# Editing an antibody Fv against a DUF5348 protein

The target is a DUF5348 domain-containing protein from Flavobacteriales, possibly just one domain of it: MAELKFKEGDKVVMHSCYEAELEEYKGKIWICIEDSFTAKWGEECVFLEGFSGCFDCKYLTLVKL

The starting heavy and light variable domains are: VH: QVQLQQPGSELVRPGASVKLSCKASGYTFYWSDVHWVKQRPGQGLEWIGNIFPAYSIINYNEKFKRKATLTVDTSSNTAYMELSSLTSEDSAVYFCTVFAHEYWGQGTSVTVSS VL: DVVMTQTPLSLPVSLGDQASISCRSSQSYLNFYGEDLVHWYLQKPGQSPKLLIYKVSNLDSGVPDRFSGSGSGTDFTLKISRVEAEDLGVYFCSQDFGSDITFGGGTKLEIK

Co-folded model of the target and the binder:
Amino acid sequence: MAELKFKEGDKVVMHSCYEAELEEYKGKIWICIEDSFTAKWGEECVFLEGFSGCFDCKYLTLVKL
Amino acid sequence: QVQLQQPGSELVRPGASVKLSCKASGYTFYWSDVHWVKQRPGQGLEWIGNIFPAYSIINYNEKFKRKATLTVDTSSNTAYMELSSLTSEDSAVYFCTVFAHEYWGQGTSVTVSS
Amino acid sequence: DVVMTQTPLSLPVSLGDQASISCRSSQSYLNFYGEDLVHWYLQKPGQSPKLLIYKVSNLDSGVPDRFSGSGSGTDFTLKISRVEAEDLGVYFCSQDFGSDITFGGGTKLEIK
């Protein structure tokens, strides 16, 4: 099973959560500003350029355009 | 204007399958999760699952994982839900919704009758 | 399993009354921003549900300010300061838990 991790420079889109359906976030292509990391509770998180705080990688997928 | 078009009703026999459609317009279908919700009278609303059309990423409520199959056709901006092995407990109105449930289809009334 | 419990199941009112509807979640959940993702909907007869309040207390566009929401943790409340005829119908709460969503059983607001 592939681990859901991202690297600096990866382009991602949000899905499958409340935030992904917000007007300002739906369909937005984000850029990972560093490699993802495992947070305190075990979830994989990543920082996105222009997003305040980290985001759960579970709700991100690589853009395949 | 965001619109979700669903057929009004379906009459089906026990043991059969039915494929419900939800045709979207007025927004970018490709990047927007579509949710499906079941409503039986007196039972309230039950979330069935969602599908992210761009890559067909699907999440199911465990209760519906063996009942419902979610798909999309991005060329026609249509989401589908197939309900299998129908019983009287599947008789309900089924809604599709988008944008954190701000927009709802009018619902399809499924009647399972012997 | 997460359960949202709504009370009352039926709420008979006269026009102009205050109305209060309670929704209790079997567990507390906060998103990454520390927010409760609890929402309220009104479903009128023959219609689909319509969003009224998102994230506990935020009115959706076009919703009159006689509606208000409050709560935290597991206990959430919708209030109508003065019920009007257009407010009659069935009210539902919901809570998002990541990708999963749970709805309350509904409260019918009706004329007594």
């Amino acid at each position: 099973m592939a681990e859901l991790k991202f690297k600096e420079g990866d382009k991602v889109v949000m899905h499958s959560c409340y935030e992904a359906e917000l007007e300002e976030y739906k369909g937005k292509i984000w850029i990972c500003i560093e490699d993802s990391f495992t947070a305190k509770w075990g979830e994989e998180c990543v920082f996105l350029e222009g997003f305040s705080g980290c985001f759960d990688c579970k709700y991100l997928t690589l853009v395949k355009l | 204007q965001v619109q979700l078009q669903q057929p009004g009703s379906e009459l089906v026999r026990p043991g059969a399958s039915v494929k419900l459609s939800c045709k979207a317009s007025g927004y970018t279908f490709y990047w927007s999760d579509v949710h499906w919700v079941k409503q039986r009278p007196g039972q309230g609303l039950e979330w069935i699952g969602n599908i992210f059309p761009a890559y067909s990423i699907i999440n199911y409520n465990e209760k519906f994982k063996r009942k419902a199959t979610l798909t999309v056709d991005t060329s026609s901006n249509t989401a589908y839900m197939e309900l299998s092995s129908l019983t009287s407990e599947d008789s309900a109105v089924y809604f599709c919704t988008v944008f954190a449930h701000e927009y709802w289809g009018q619902g399809t009334s499924v009647t399972v009758s012997s | 399993d997460v359960v949202m419990t709504q009370t009352p199941l039926s709420l008979p009112v006269s026009l102009g009354d205050q109305a209060s509807i309670s929704c209790r979640s079997s567990q507390s959940y906060l998103n990454f921003y520390g927010e409760d993702l609890v929402h309220w909907y009104l479903q009128k007869p023959g219609q689909s549900p319509k969003l009224l309040i998102y994230k506990v207390s935020n009115l959706d566009s076009g919703v009159p300010d006689r509606f208000s929401g409050s709560g935290s943790g597991t206990d959430f409340t919708l209030k109508i300061s003065r019920v009007e005829a257009e407010d009659l119908g069935v009210y539902f709460c919901s809570q998002d838990f990541g990708s999963d969503i749970t709805f309350g059983g509904g409260t019918k607001l009706e004329i007594k």

The site consists largely of loops around a short helical stretch bearing the target's Tyr18, Glu19 and Glu21. The heavy chain covers target Val13, His15, Ser16, Glu21, Lys26, Thr61 and Lys64. The light chain surrounds target Tyr18 and reaches Glu19 and a patch around Phe51 and Phe55.

The structures and binding changes all come from computational prediction, not measurement. Numbering is sequential along each chain, and binder residues are always marked heavy or light.

## Step 1: light L37D

Light L37D is predicted to reduce affinity sharply. Light Leu37, in CDR-L1, packs against target Tyr18, whereas the aspartate variant has no reliable pose. Replacing a hydrophobic neighbour of the ring with a charge, on an acidic stretch of the target, is the likely cost.

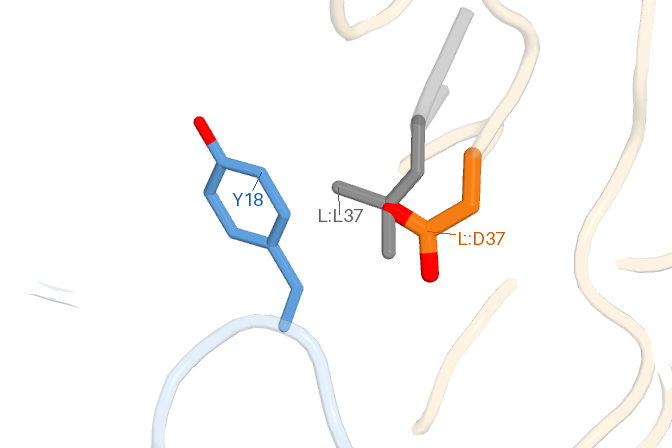
Light L37D beside target Tyr18, with the old side chain gray, the new one orange and target residues blue. Dashes in these pictures mark polar contacts in a single prediction; some don't hold up in repeat predictions, and the text doesn't count them.

## Step 2: light L37F + S99I

The predicted call for light L37F + S99I is a loss. Light Leu37 lies on target Tyr18 and light Ser99, in CDR-L3, on target Ser16. With both enlarged, the complex cannot be placed confidently. Crowding is plausible, but either edit could be responsible.

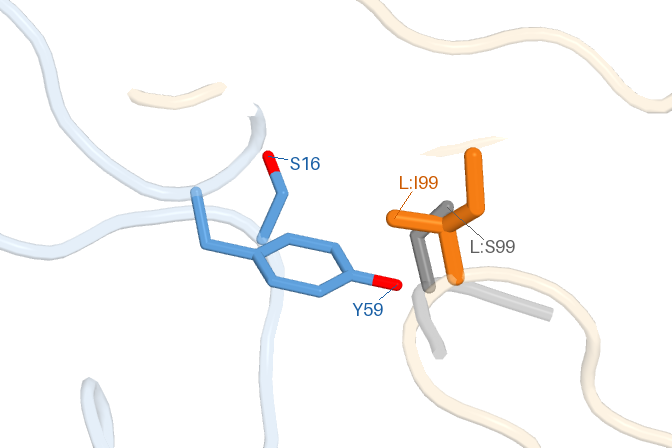
Light S99I with target Ser16 and Tyr59.

## Step 3: light Y54T

Light Y54T shows improved binding in the model and enters the working design. This framework position only grazes target Tyr18, as either tyrosine or threonine, and light Phe32 loses its contact with target Phe55. The contacts do not explain the gain.

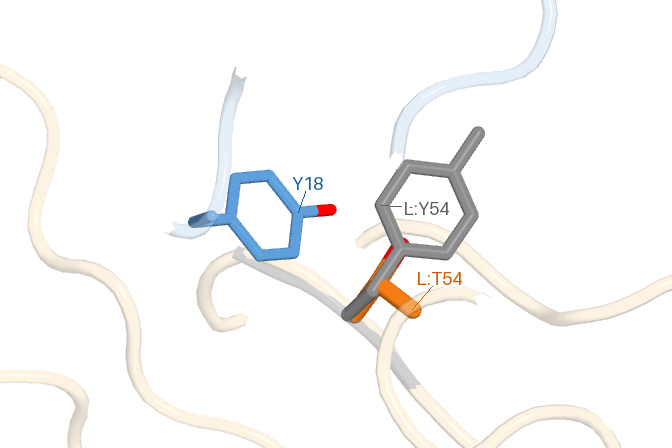
Light Y54T near target Tyr18.

## Step 4: heavy I57V + light Y33E

With heavy I57V + light Y33E, the Fv is predicted to bind more loosely. In CDR-H2, heavy Val57 keeps target His15 but no longer reaches Thr61. In CDR-L1, light Glu33 still lies on target Phe51, but brings a negative charge close to Glu19. Lost packing and repulsion may both contribute, and the edits are not carried forward.

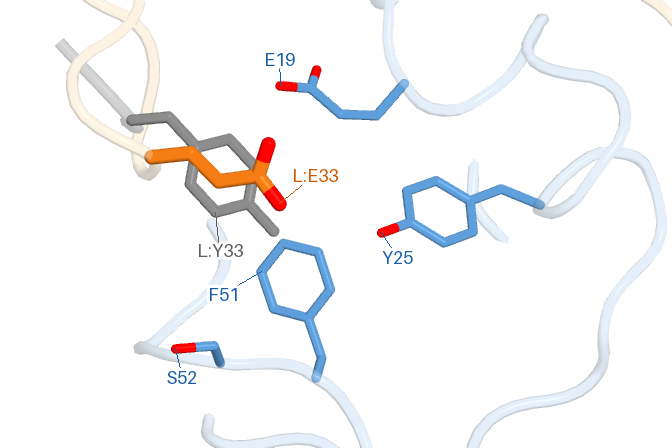
Light Y33E with target Glu19, Tyr25, Phe51 and Ser52.

## Step 5: light F32S + T54Y

Light F32S + T54Y behaves computationally as a badly compromised binder. Light Phe32, in CDR-L1, rests on target Cys54 in the working design, and the variant has no dependable pose. Losing that ring may matter, but the second edit also undoes the gain of step 3.

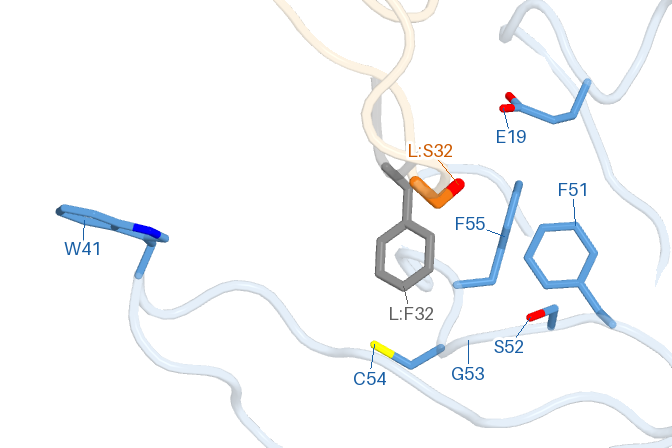
Light F32S with target residues including Trp41, Phe51, Cys54 and Phe55.

## Step 6: light N31Q

Swap in light N31Q and the predicted binding is far weaker. Light Asn31, in CDR-L1, hydrogen-bonds to target Glu19, while glutamine leaves the pose uncertain. The amide is retained and only a methylene added, which suggests that this position depends on exact reach.

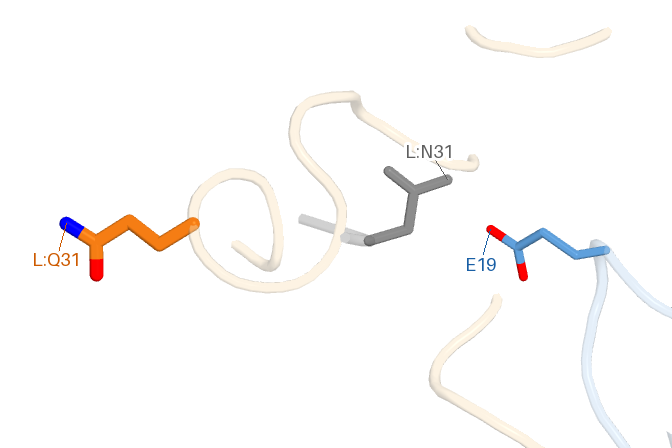
Light N31Q beside target Glu19, with the variant laid onto the earlier design's pose.

## Step 7: heavy I57F + light S99R

Heavy I57F + light S99R greatly reduces the computed affinity. Heavy Ile57 sits against target His15 and Thr61, and light Ser99 just brushes target Ser16 and Tyr59. No convincing complex emerges with the larger residues, so perhaps one or both cannot be accommodated.

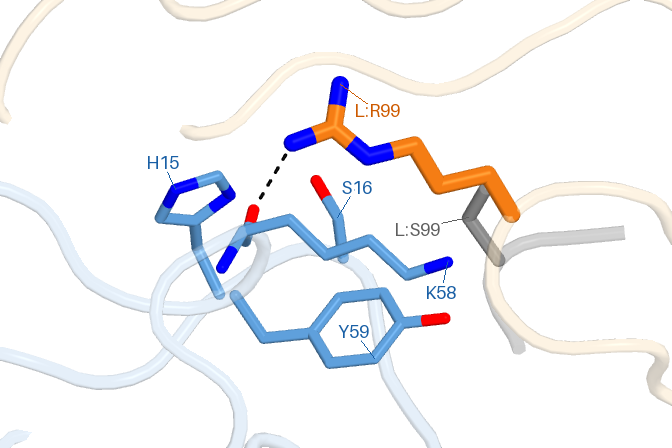
Light S99R with target His15, Ser16, Lys58 and Tyr59.

## Step 8: heavy D33Q + F99N

The predicted call for heavy D33Q + F99N is a large gain, and both edits join the working design. Heavy Asp33, in CDR-H1, holds a negative charge close to target Glu21. Glutamine removes that conflict and hydrogen-bonds to Glu21 instead, keeping the bond to the target's Ser16 backbone and adding one to the Cys17 backbone.

In CDR-H3, heavy Phe99 packs on target Lys26 and bonds to Glu21 through its backbone. Asparagine gives these up for a hydrogen bond to Lys26, while heavy Ala100 settles against target Glu21. Relief of repulsion is an attractive explanation, but neither edit is tested alone.

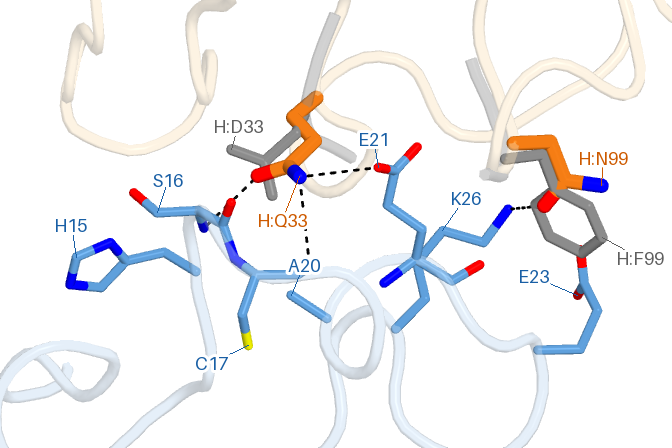
Heavy D33Q + F99N with target residues including Ser16, Cys17, Glu21 and Lys26.

## Step 9: light Y33A + L37D

Light Y33A + L37D shows reduced binding in the model. Light Tyr33 covers target Glu19 and Phe51, whereas alanine makes no lasting contact. This time light Asp37 can be placed: it still meets target Tyr18, but lies close to Glu19, supporting the charge argument of step 1. Either edit could account for the drop.

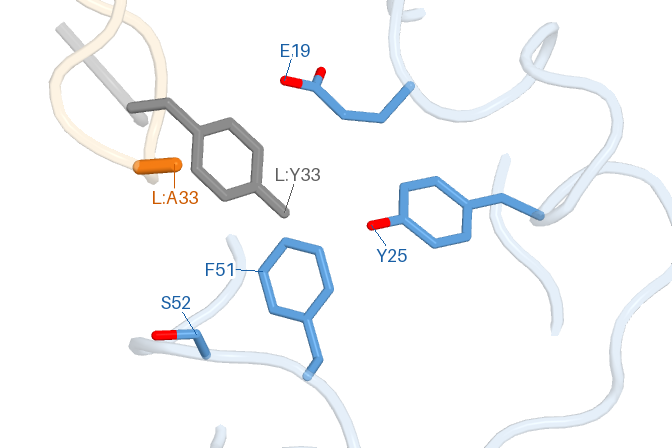
Light Y33A with target Glu19, Tyr25, Phe51 and Ser52.

## Step 10: heavy Q33Y + light S99N

With heavy Q33Y + light S99N, binding is expected to be much looser. Heavy Tyr33 packs on target His15, Ser16 and Glu21 and keeps the Ser16 backbone bond, but lacks glutamine's bonds to Cys17 and Glu21. Nearby, heavy Phe52 loses target Val13 and heavy Ile57 loses target Thr61. Light Asn99 touches target Ser16 as serine does, so the visible disruption is on the heavy side, though that does not prove the cause.

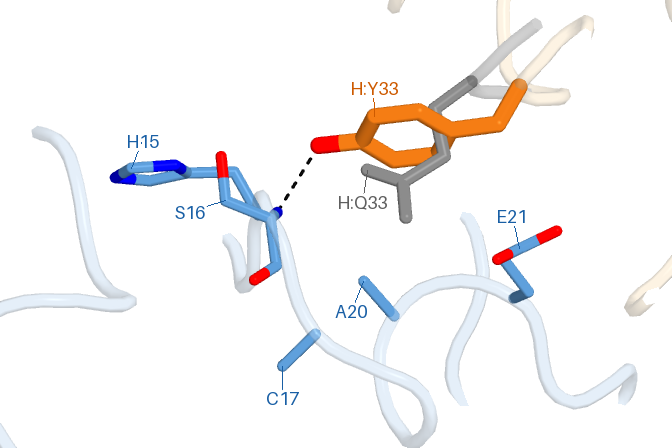
Heavy Q33Y with target His15, Ser16, Cys17, Ala20 and Glu21.

## Step 11: light Y33F + S99T

Light Y33F + S99T is modelled as roughly equivalent to the working design, which stays as it is. Light Phe33 preserves the packing on target Glu19 and Phe51, suggesting that the ring matters more than the hydroxyl. Light Thr99 trades packing on target Ser16 for a hydrogen bond to its backbone.

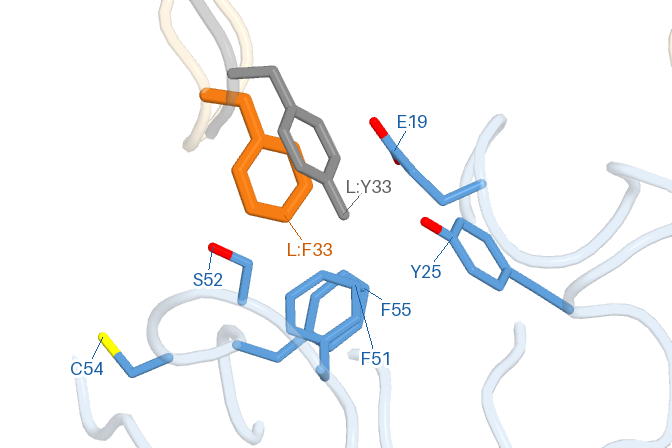
Light Y33F with target residues including Glu19 and Phe51.

## Step 12: heavy Y55K + light H39F

Swap in heavy Y55K + light H39F and the Fv ends up a weaker predicted binder. Heavy Tyr55, in CDR-H2, lies across target Thr61 and Lys64 and bonds to the Lys64 backbone. Lysine replaces this with hydrogen bonds to target Thr61 and the Leu62 backbone. In CDR-L1, light Phe39 meets target Tyr18 as histidine does, but light Asp96 and Ser99 lose their packing on target Tyr18 and Ser16 respectively. The new bonds apparently do not make up for the lost packing.

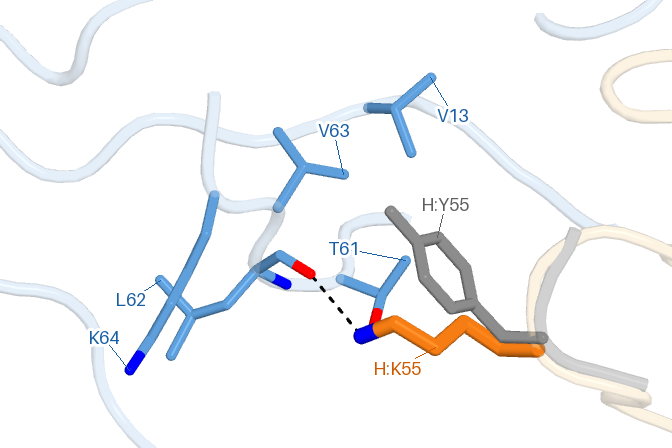
Heavy Y55K with target Val13, Thr61, Leu62, Val63 and Lys64.

## Step 13: heavy N99Q + light G98F

Heavy N99Q + light G98F lowers the predicted affinity substantially. Heavy Gln99 loses asparagine's bond to target Lys26 and makes only glancing contacts. Light Gly98, in CDR-L3, skims target Ser16 through Tyr18 and Tyr59, and the new phenylalanine packs on Tyr59. Meanwhile heavy Gln33 loses contacts with target Ser16 and Cys17, and heavy Ala100 its packing on target Glu21. Either enlargement could be unsettling the centre of the interface.

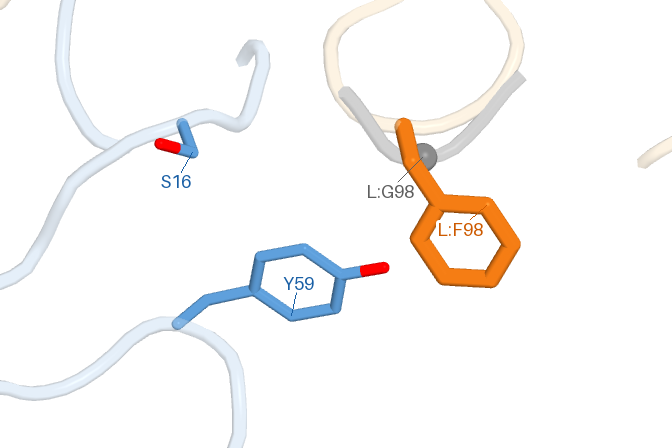
Light G98F with target Ser16 and Tyr59.

## Step 14: light F32S + T54Y

The predicted call for light F32S + T54Y, now on the newer working design, is again a large loss. Here light Phe32 spans target Cys45, Cys54, Phe55 and Asp56, while serine reaches only Phe51. Light position 54 remains marginal to target Tyr18. Uncovering a largely hydrophobic patch probably hurts, although the effect is again mixed with the reversal of step 3.

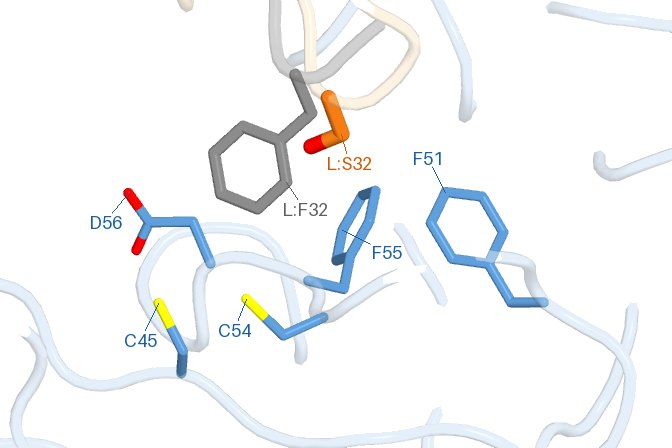
Light F32S with target Cys45, Phe51, Cys54, Phe55 and Asp56.

## Step 15: light D96Y

Light D96Y shows essentially unchanged binding in the model and is not adopted. Both residues pack on target Tyr18 from CDR-L3, and tyrosine adds a hydrogen bond to target Glu21. An extra bond need not bring a net benefit, perhaps because it replaces one made to water.

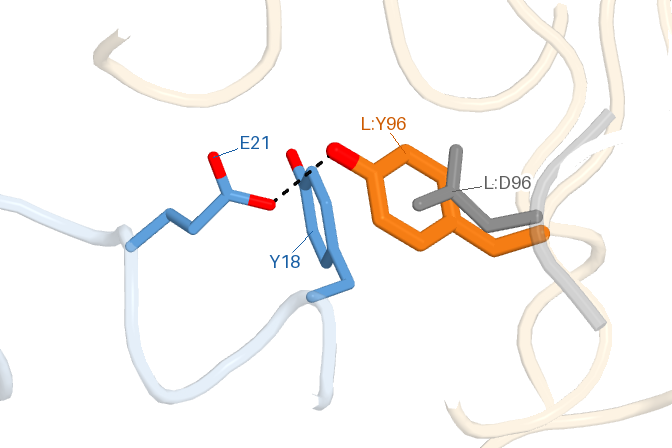
Light D96Y with target Tyr18 and Glu21.

## Step 16: heavy F52Y + light D96E

With heavy F52Y + light D96E, the Fv is predicted to bind less tightly. Heavy Phe52, in CDR-H2, contacts target Val13 and His15, but tyrosine keeps only His15. Light Glu96 stays on target Tyr18 while extending its charge toward Glu21, and heavy Ala100 loses its packing on that glutamate. Both the added hydroxyl and the longer acid are plausible liabilities.

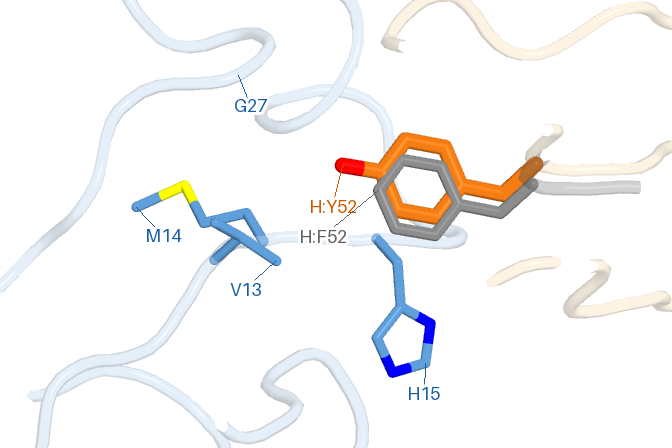
Heavy F52Y with target Val13, Met14, His15 and Gly27.

## Step 17: heavy P53A + H101R

Heavy P53A + H101R behaves as an improved binder in the prediction, and both edits enter the working design. Heavy position 53, in CDR-H2, has no stable target contact before or after. In CDR-H3, heavy Arg101 grazes target Tyr18 and Glu21, where histidine makes no persistent contact. Heavy Gln33 gains packing on target His15 but loses it on Ser16, along with its bonds to Cys17 and Glu21. Positive charge near the acidic helix or a change in loop shape might help, but the contacts give no clear explanation.

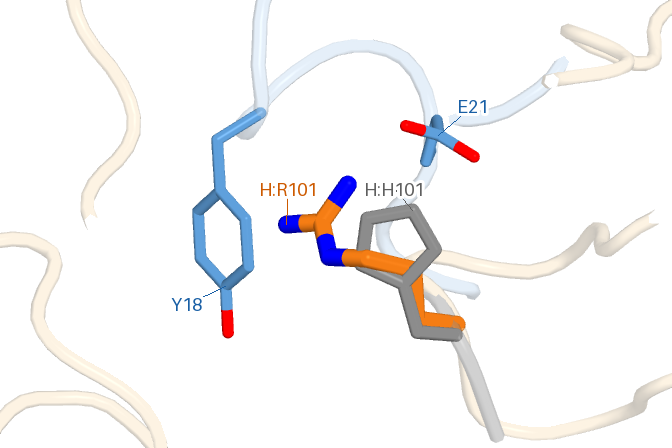
Heavy H101R near target Tyr18 and Glu21.

## Step 18: heavy Q33R

Swap in heavy Q33R and the computed binding weakens. Arginine forms a salt bridge with target Glu21, keeps the Ser16 backbone bond and adds one to the Cys17 backbone, which all looks favourable. However, it gives up glutamine's packing on target His15, and heavy Phe52 loses target Val13, as in step 10. A bulky residue here may disturb its neighbours more than a salt bridge can repay.

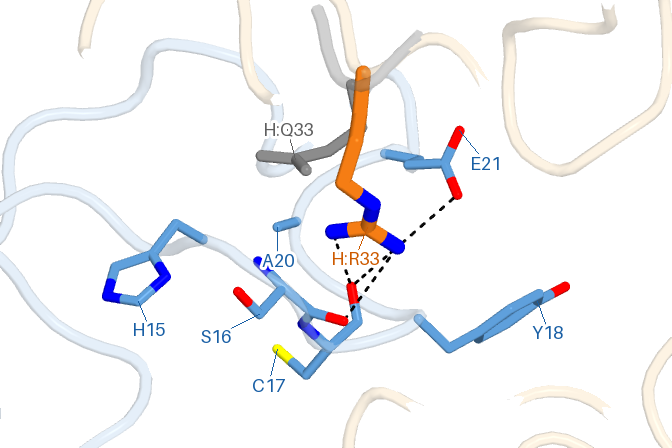
Heavy Q33R with target residues including His15, Ser16, Cys17 and Glu21.

## The final design

The best design overall is that of step 17, carrying heavy D33Q + P53A + F99N + H101R and light Y54T. It has a confidently modelled interface and is predicted to bind far better than the start.

Its sequences are: VH: QVQLQQPGSELVRPGASVKLSCKASGYTFYWSQVHWVKQRPGQGLEWIGNIFAAYSIINYNEKFKRKATLTVDTSSNTAYMELSSLTSEDSAVYFCTVNAREYWGQGTSVTVSS VL: DVVMTQTPLSLPVSLGDQASISCRSSQSYLNFYGEDLVHWYLQKPGQSPKLLITKVSNLDSGVPDRFSGSGSGTDFTLKISRVEAEDLGVYFCSQDFGSDITFGGGTKLEIK

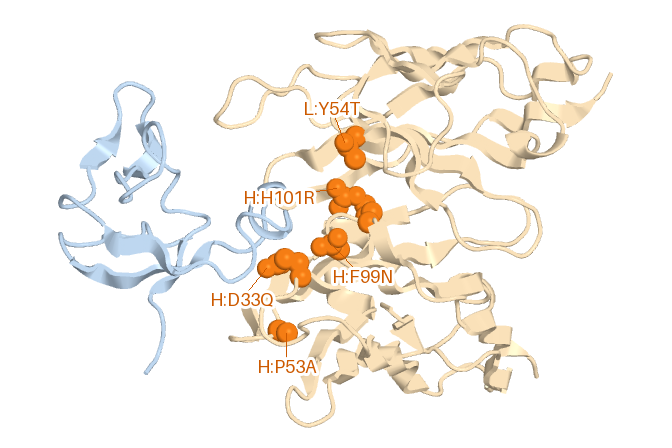
The final complex, with the target pale blue, the binder pale orange and side chains that differ from the start as orange spheres.

## What this target wants

The predictions favor neutral polar groups of the right length against the target's glutamates: light Asn31 for Glu19, and heavy Gln33 and His35 beside Glu21, with heavy Gln33 also bonding to the target's Ser16 backbone. They favor keeping target Tyr18 enclosed by light Leu37, His39 and Lys55 and heavy Ala100.

Around this centre, the preferred designs keep aromatic and aliphatic packing. Light Phe32 covers the target's Cys54 and Phe55 patch, and a ring at light 33 covers target Glu19 and Phe51. Heavy Trp31, Phe52, Tyr55 and Ile57 cover the surface from target Val13 and His15 to Thr61 and Lys64. Light Thr54 and heavy Ala53, Asn99 and Arg101 belong to the favored combination despite little direct contact in the final model. Many of these preferences rest on paired edits or contacts alone.

The predictions argue against new acids near target Glu19 or Glu21, removing those rings, lengthening light Asn31, and bulk at heavy 33 or light 98 and 99. They also caution against accepting an edit just because it adds a hydrogen bond or salt bridge.